Q: What is the target, and where on it does the binder sit?

A: It is a DUF2441 domain-containing protein from an unclassified Pseudomonas, and the sequence may cover just one domain. The site is mostly helical, with some loop, and mixes hydrophobic, polar and charged side chains.

Q: These are the starting sequences.

Target: MTKYFHIAPNMLGEGTVVLPGNFGRNLKAYSVGPRGPEGHFLNLARELIFESVRNQYHPEKVSRFEACFLFESYEDVRRFGHYIYTSGVIYEASIVNQDAKIHRGDFSMFQDHTLQQQISFIELHEGQAKDYWANPPQVRIGANGAWGVAAEILTDSPIRLERQIGFVNDPVL

Binder, a helical miniprotein of 81 residues: NDDDRRRREIIRFLRRLFDEFMSAFDDGDDDDDDDLRKKLEDLFDKYEDDNDDENDLIDEFIDLMLELIRRYFKKREKKKN

Backbone model:
Amino acid sequence: MTKYFHIAPNMLGEGTVVLPGNFGRNLKAYSVGPRGPEGHFLNLARELIFESVRNQYHPEKVSRFEACFLFESYEDVRRFGHYIYTSGVIYEASIVNQDAKIHRGDFSMFQDHTLQQQISFIELHEGQAKDYWANPPQVRIGANGAWGVAAEILTDSPIRLERQIGFVNDPVL
Amino acid sequence: NDDDRRRREIIRFLRRLFDEFMSAFDDGDDDDDDDLRKKLEDLFDKYEDDNDDENDLIDEFIDLMLELIRRYFKKREKKKN
């Protein structure tokens, strides 16, 4: 059984089955709260570009709007989990359907980059989306040092939360 | 009231997003996407009727945006040929 890791927004309980599509529903339920709407609509715009590229060039792959999201290792959760939920609960998880689609995507494609000032927002994210769908995660070097490989796993299957193993905001050991 | 303000604010941001994509895709061909703009405005009118769920608004908006972007990709492919 391949072991994956999932970050939940709250304590859901061991044995819980999480249905695909939570990220898509969260994008759809975006609230004009204290953080303001601009960040949310920029995320939606980027996700629309990613989905459009998938529809055009990789229609057989898992849509981010209809997926469960996982990490491959506990180390990756500790490195990147705060981008998902800063006070999230970390679970070991398994993919329920043996025949499920899986896409191993480069999570670093969702970081803001100001490296090319003469490329429009759409042109930039279209290039990132083409890379995200076509290629495996690659070694990246960020502004604050090496990112390494930042992989996320998308699946169109439900996932089962097998064991609670900690919190995203646990102290670094 | 706060509900009416929230609805107008959501519509304003969705319309702004649609308009920015329309502007970025503009190639001087005036009428290609007027039907999508009409569908968008009809969608907003329907949402303001209080019968629509916000999730339904966003689902239909996403479908309109994906169609807009697909049309742009098609136009770009024709220009390359």

How should I read the comparisons?

A: Every structure and every change in binding here is a prediction, with no measurement behind it. Each mutant is made from the running best, initially the starting binder, and compared with it.

Q: In the binder's first helix, Ala24 grazes the target's Ile122. What does A24G do?

A: The mutant is predicted to bind more weakly and is dropped. It has no reliable pose, but glycine removes the methyl group and probably makes the helix less stable.

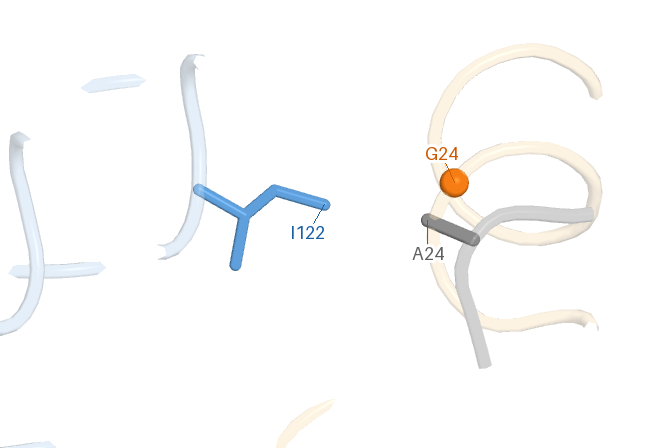
A24G beside Ile122, with the old side chain gray, the new one orange and target residues blue, as in all the close-ups. In every panel, a dashed line is a polar contact in that particular model; the description keeps to bonds found in a majority of the models.

Q: In the third helix, Glu54 brushes the target's Tyr30, and Ile62 rests against its Lys28 and Leu48. What about E54K with I62K?

A: Predicted binding is far weaker, and the mutant cannot be placed with confidence. A positive charge between Lys28 and a hydrophobic leucine seems unfavorable, though the two mutations cannot be judged separately.

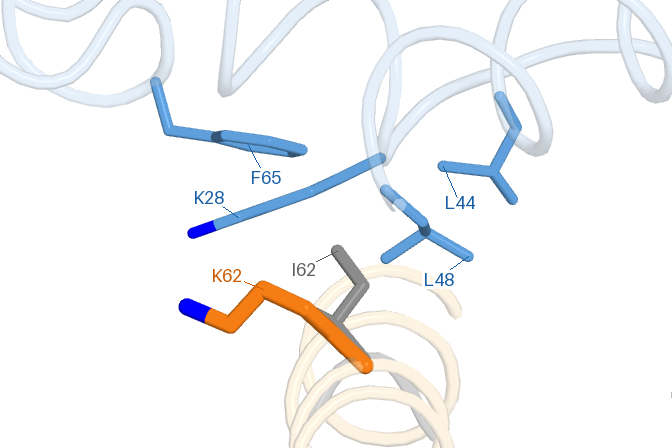
I62K, laid onto the earlier design's pose, with target Lys28, Leu44, Leu48 and Phe65.

Q: Phe13, in the first helix, lies against the target's Phe41. How does F13H fare?

A: It is predicted to bind more tightly and becomes the running best. His13 keeps Phe41 and also meets the target's Pro37 and Glu38. A smaller, more polar ring may suit a spot where an aromatic side chain borders an acidic one.

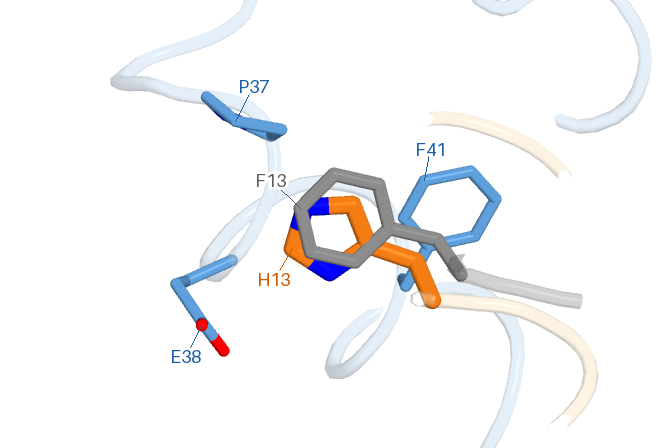
F13H with target Pro37, Glu38 and Phe41.

Q: Glu77, late in the third helix, lightly touches the target's Gln56 and Tyr57. What happens with E77K?

A: This mutant is predicted to bind more weakly, so Glu77 stays. Lysine only skims Gln56, and the binder's Leu17 loses its contact with the target's Ala45. Glutamate may be the better partner for the tyrosine's hydroxyl.

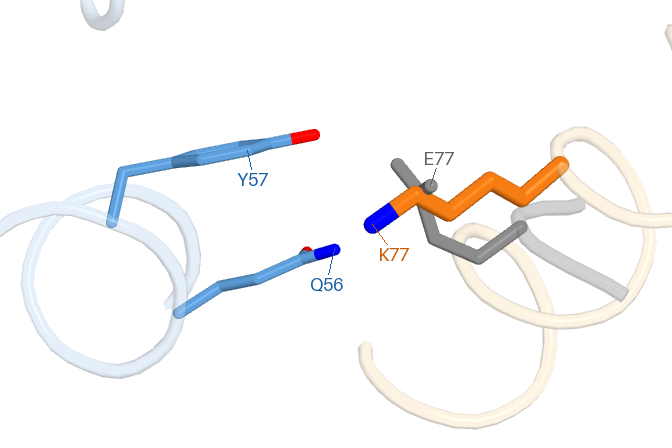
E77K with target Gln56 and Tyr57.

Q: Ala24 just reaches the target's Ile122, and Ile58, in the third helix, leans on its Lys28. What about A24E with I58V?

A: Predicted binding is about unchanged, and the running best stands. Glu24 packs against Ile122 and hydrogen-bonds to the target's Ser120, Val58 keeps Lys28, and the binder's Glu54 gains a hydrogen bond to the backbone of target Tyr30. Exposed hydrogen bonds may add little over those with water, or the mutations may offset each other.

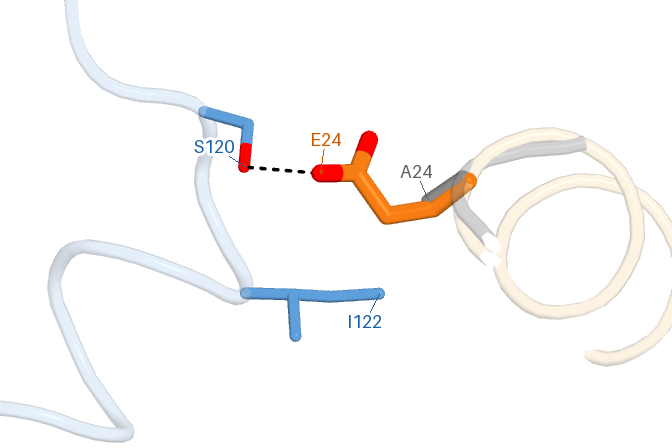
A24E with target Ser120 and Ile122.

Q: In the third helix, Tyr72 has no lasting target contact, while Phe73 covers the target's Ser52, Val53, Gln56 and Glu126. What do Y72I and F73N do together?

A: They are predicted to make binding much weaker, and no dependable pose emerges. Small, polar asparagine probably cannot replace the broad ring, although Y72I could contribute.

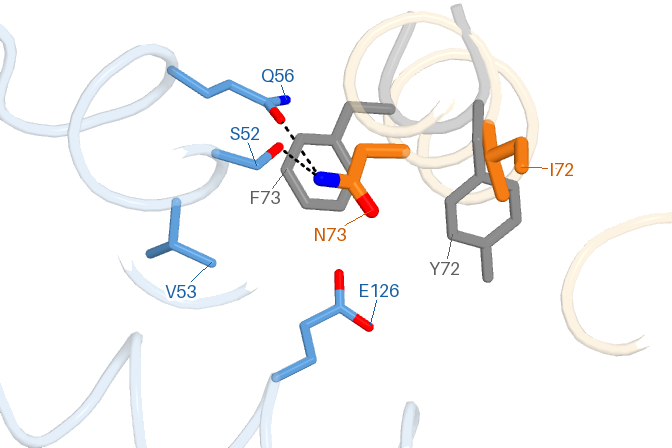
F73N and Y72I with target Ser52, Val53, Gln56 and Glu126.

Q: Ile62 now contacts the target's Lys28, Leu44 and Leu48. How about I62Y alone?

A: It is predicted to bind far more weakly, with an uncertain pose. Taken with the earlier lysine mutant, this suggests a snug space for a compact hydrophobic side chain, with little room for a ring and its hydroxyl.

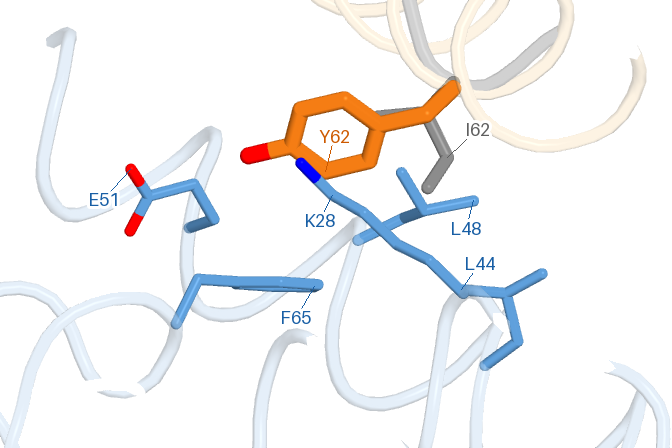
I62Y with target Lys28, Leu44, Leu48, Glu51 and Phe65.

Q: His13 sits against the target's Pro37, Glu38 and Phe41. What does H13M give?

A: Much weaker predicted binding, so histidine stays. Methionine keeps Glu38 and Phe41 but loses Pro37. Both rings tried here do better than this flexible chain, suggesting that a flat shape matters, with histidine's size or polarity an added advantage.

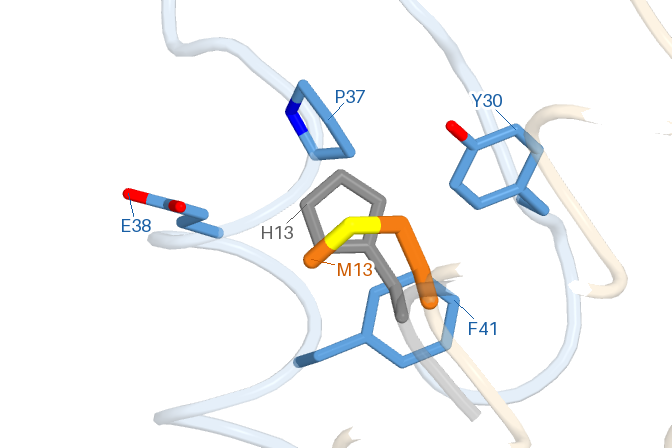
H13M with target Tyr30, Pro37, Glu38 and Phe41.

Q: Phe61, in the third helix, makes only glancing contact with the target's Leu44. What about F61E?

A: The mutant is predicted to bind far more weakly and has no trustworthy pose. So light a contact hardly explains that. The ring may support the binder's own core, where a charge would be costly.

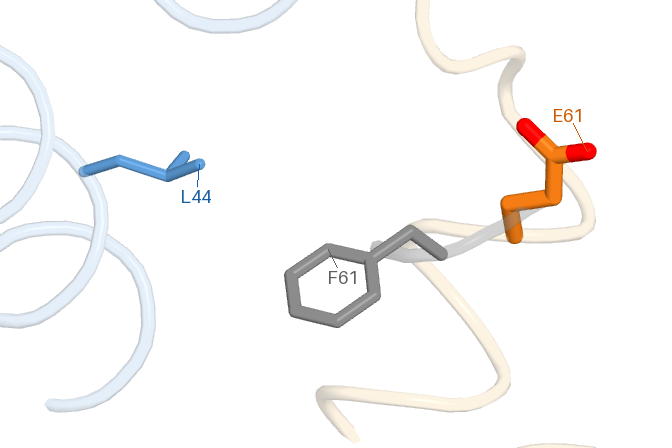
F61E with target Leu44.

Q: Leu17, in the first helix, rests on the target's Ala45. What follows from L17A?

A: Binding is predicted to be much weaker, and the binder's placement becomes unclear. Alanine probably leaves a gap against the target's hydrophobic helix face.

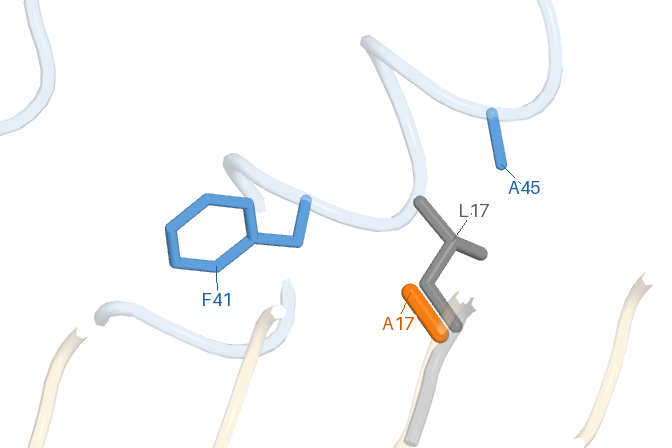
L17A, laid onto the earlier design's pose, with target Phe41 and Ala45.

Q: Leu66, midway along the third helix, packs against the target's Leu48 and Glu51. How does L66D do?

A: It is predicted to bind far more weakly. Aspartate hydrogen-bonds to the target's Ser52 but gives up both packing contacts. One bond is unlikely to repay putting a negative charge beside a leucine and a glutamate.

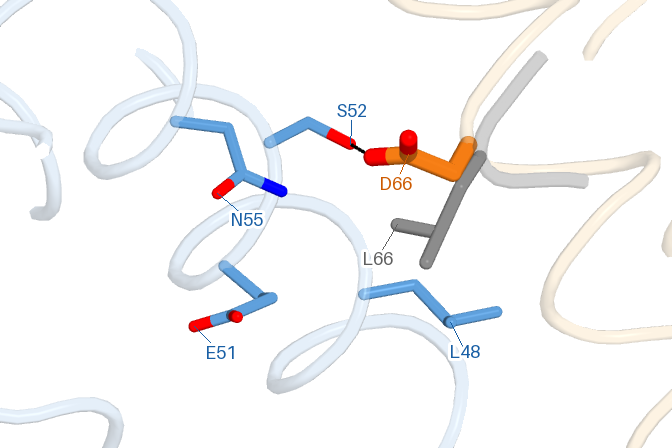
L66D with target Leu48, Glu51, Ser52 and Asn55.

Q: Arg76, in the same helix, forms a salt bridge with the target's Glu126 and lies near its Lys130, a like charge. What about R76K?

A: Predicted binding is far weaker. Lysine keeps both the salt bridge and the nearness to Lys130, so the contacts do not explain the drop. Arginine's longer reach and more spread-out charge may matter.

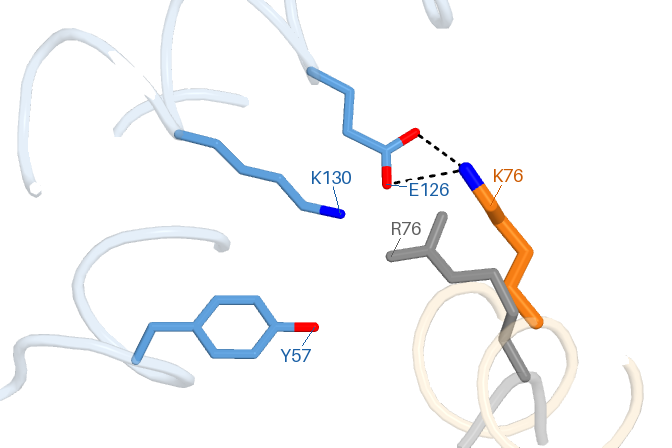
R76K with target Tyr57, Glu126 and Lys130.

Q: Ile10, in the first helix, touches Tyr30 in a target loop. What does I10H do?

A: This mutant is predicted to bind more tightly and takes over as the running best. His10 still touches Tyr30. Elsewhere, the binder's Leu66 gains the target's Ser52, while its Ile62 loses Leu44. A ring may pair better with tyrosine, though the contacts give no clear reason.

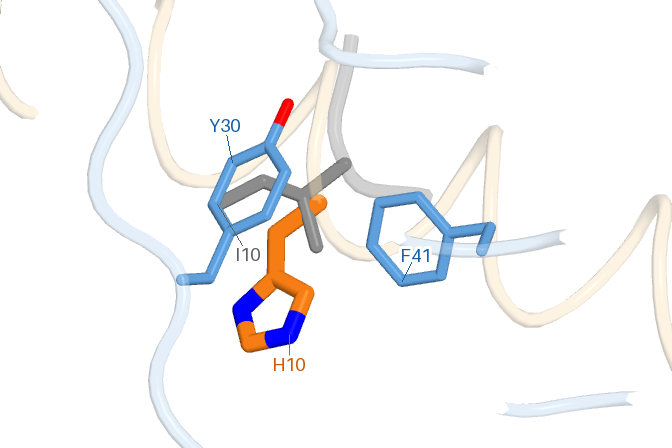
I10H with target Tyr30 and Phe41.

Q: Arg6, a turn earlier, packs against the target's Tyr30 and hydrogen-bonds to its backbone. Leu43, in the second helix, has no regular target contact. What about R6Y with L43I?

A: The pair is predicted to bind more tightly, and both mutations join the running best. Tyr6 keeps the packing without the hydrogen bond, and Ile43 makes no steady contact either. Ring-to-ring contact could help, as could a change within the binder, and neither mutation is tested alone.

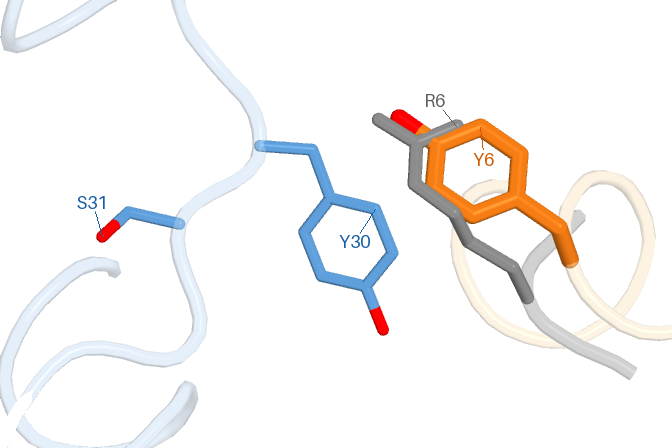
R6Y with target Tyr30 and Ser31.

Q: In this running best, Leu17 lies against the target's Leu44. How does L17F fare?

A: It is predicted to bind much more weakly. The ring touches the target's Phe41, Leu44 and Ala45, but the pose shifts, and the binder's Tyr6, His10 and His13 all lose Tyr30. Tyr6 and His10 meet the target's Pro34 instead, and His10 hydrogen-bonds to the backbone of its Val32. The extra bulk seems to push the first helix out of place.

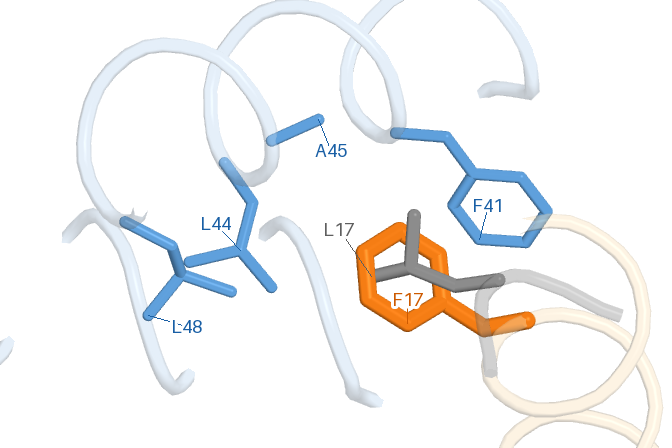
L17F with target Phe41, Leu44, Ala45 and Leu48.

Q: Leu17 touches the target's Leu44, and Ile69, in the third helix, its Leu48 and Ser52. What if L17F comes with I69L?

A: Binding is again predicted to be far weaker than for the running best. Phe17 meets the target's Ala45 and Leu48, and Leu69 adds Ile49 to its contacts. The binder's Tyr72 and Phe73 gain Ile122, and its Arg76 is no longer near Lys130, but its His13 loses Tyr30 and its Phe21 loses Ile49. Poor fit of Phe17 is a plausible shared cause, leaving the effect of I69L itself unknown.

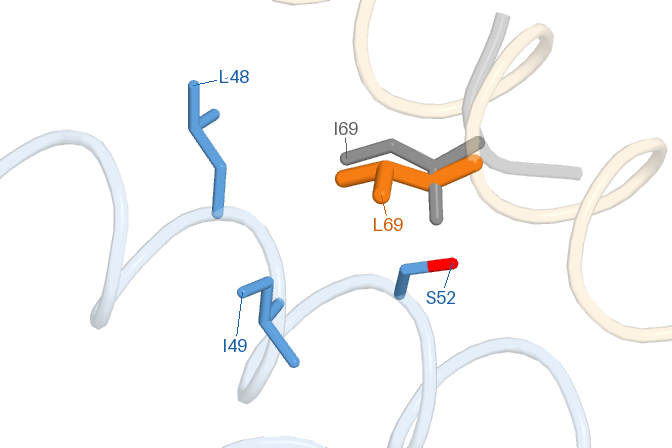
I69L with target Leu48, Ile49 and Ser52.

Q: Which design is best overall?

A: The one carrying R6Y, I10H, F13H and L43I. It is predicted to bind far more tightly than the starting binder, and its interface is modelled with confidence.

Its sequence: NDDDRYRREHIRHLRRLFDEFMSAFDDGDDDDDDDLRKKLEDIFDKYEDDNDDENDLIDEFIDLMLELIRRYFKKREKKKN

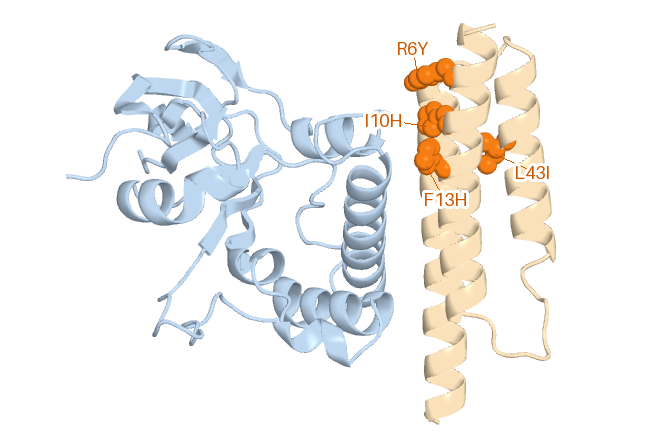
The whole final complex, with the target pale blue, the binder pale orange and the side chains that differ from the start as orange spheres.

Q: What does this target want from a binder?

A: The predictions favor rings with some polarity around the target's Tyr30, Pro37 and Phe41: histidine at binder positions 10 and 13, and possibly tyrosine at 6.

Against the target's Leu44, Leu48 and Ser52, they favor medium-sized aliphatic side chains, namely Leu17, Ile62 and Leu66, with Met65 and Ile69 alongside. The binder's Phe73 over Ser52 and Val53 looks worth keeping, as does its Phe61. Its Leu14 covers the target's Phe41, and its Phe21 and Phe25 meet Ile122, though those three are not varied.

At the rim, the predictions prefer Arg76 opposite the target's Glu126 and Glu77 by its Tyr57. The binder's Asp59 also pairs with Lys28, but is untested.

They argue against charges in the hydrophobic center, a smaller or bulkier residue at 17, tyrosine at 62, methionine at 13, glycine at 24 and lysine at 76 or 77. Extra contacts alone do not ensure tighter predicted binding, particularly when they come with the first helix losing its hold on the target's Tyr30.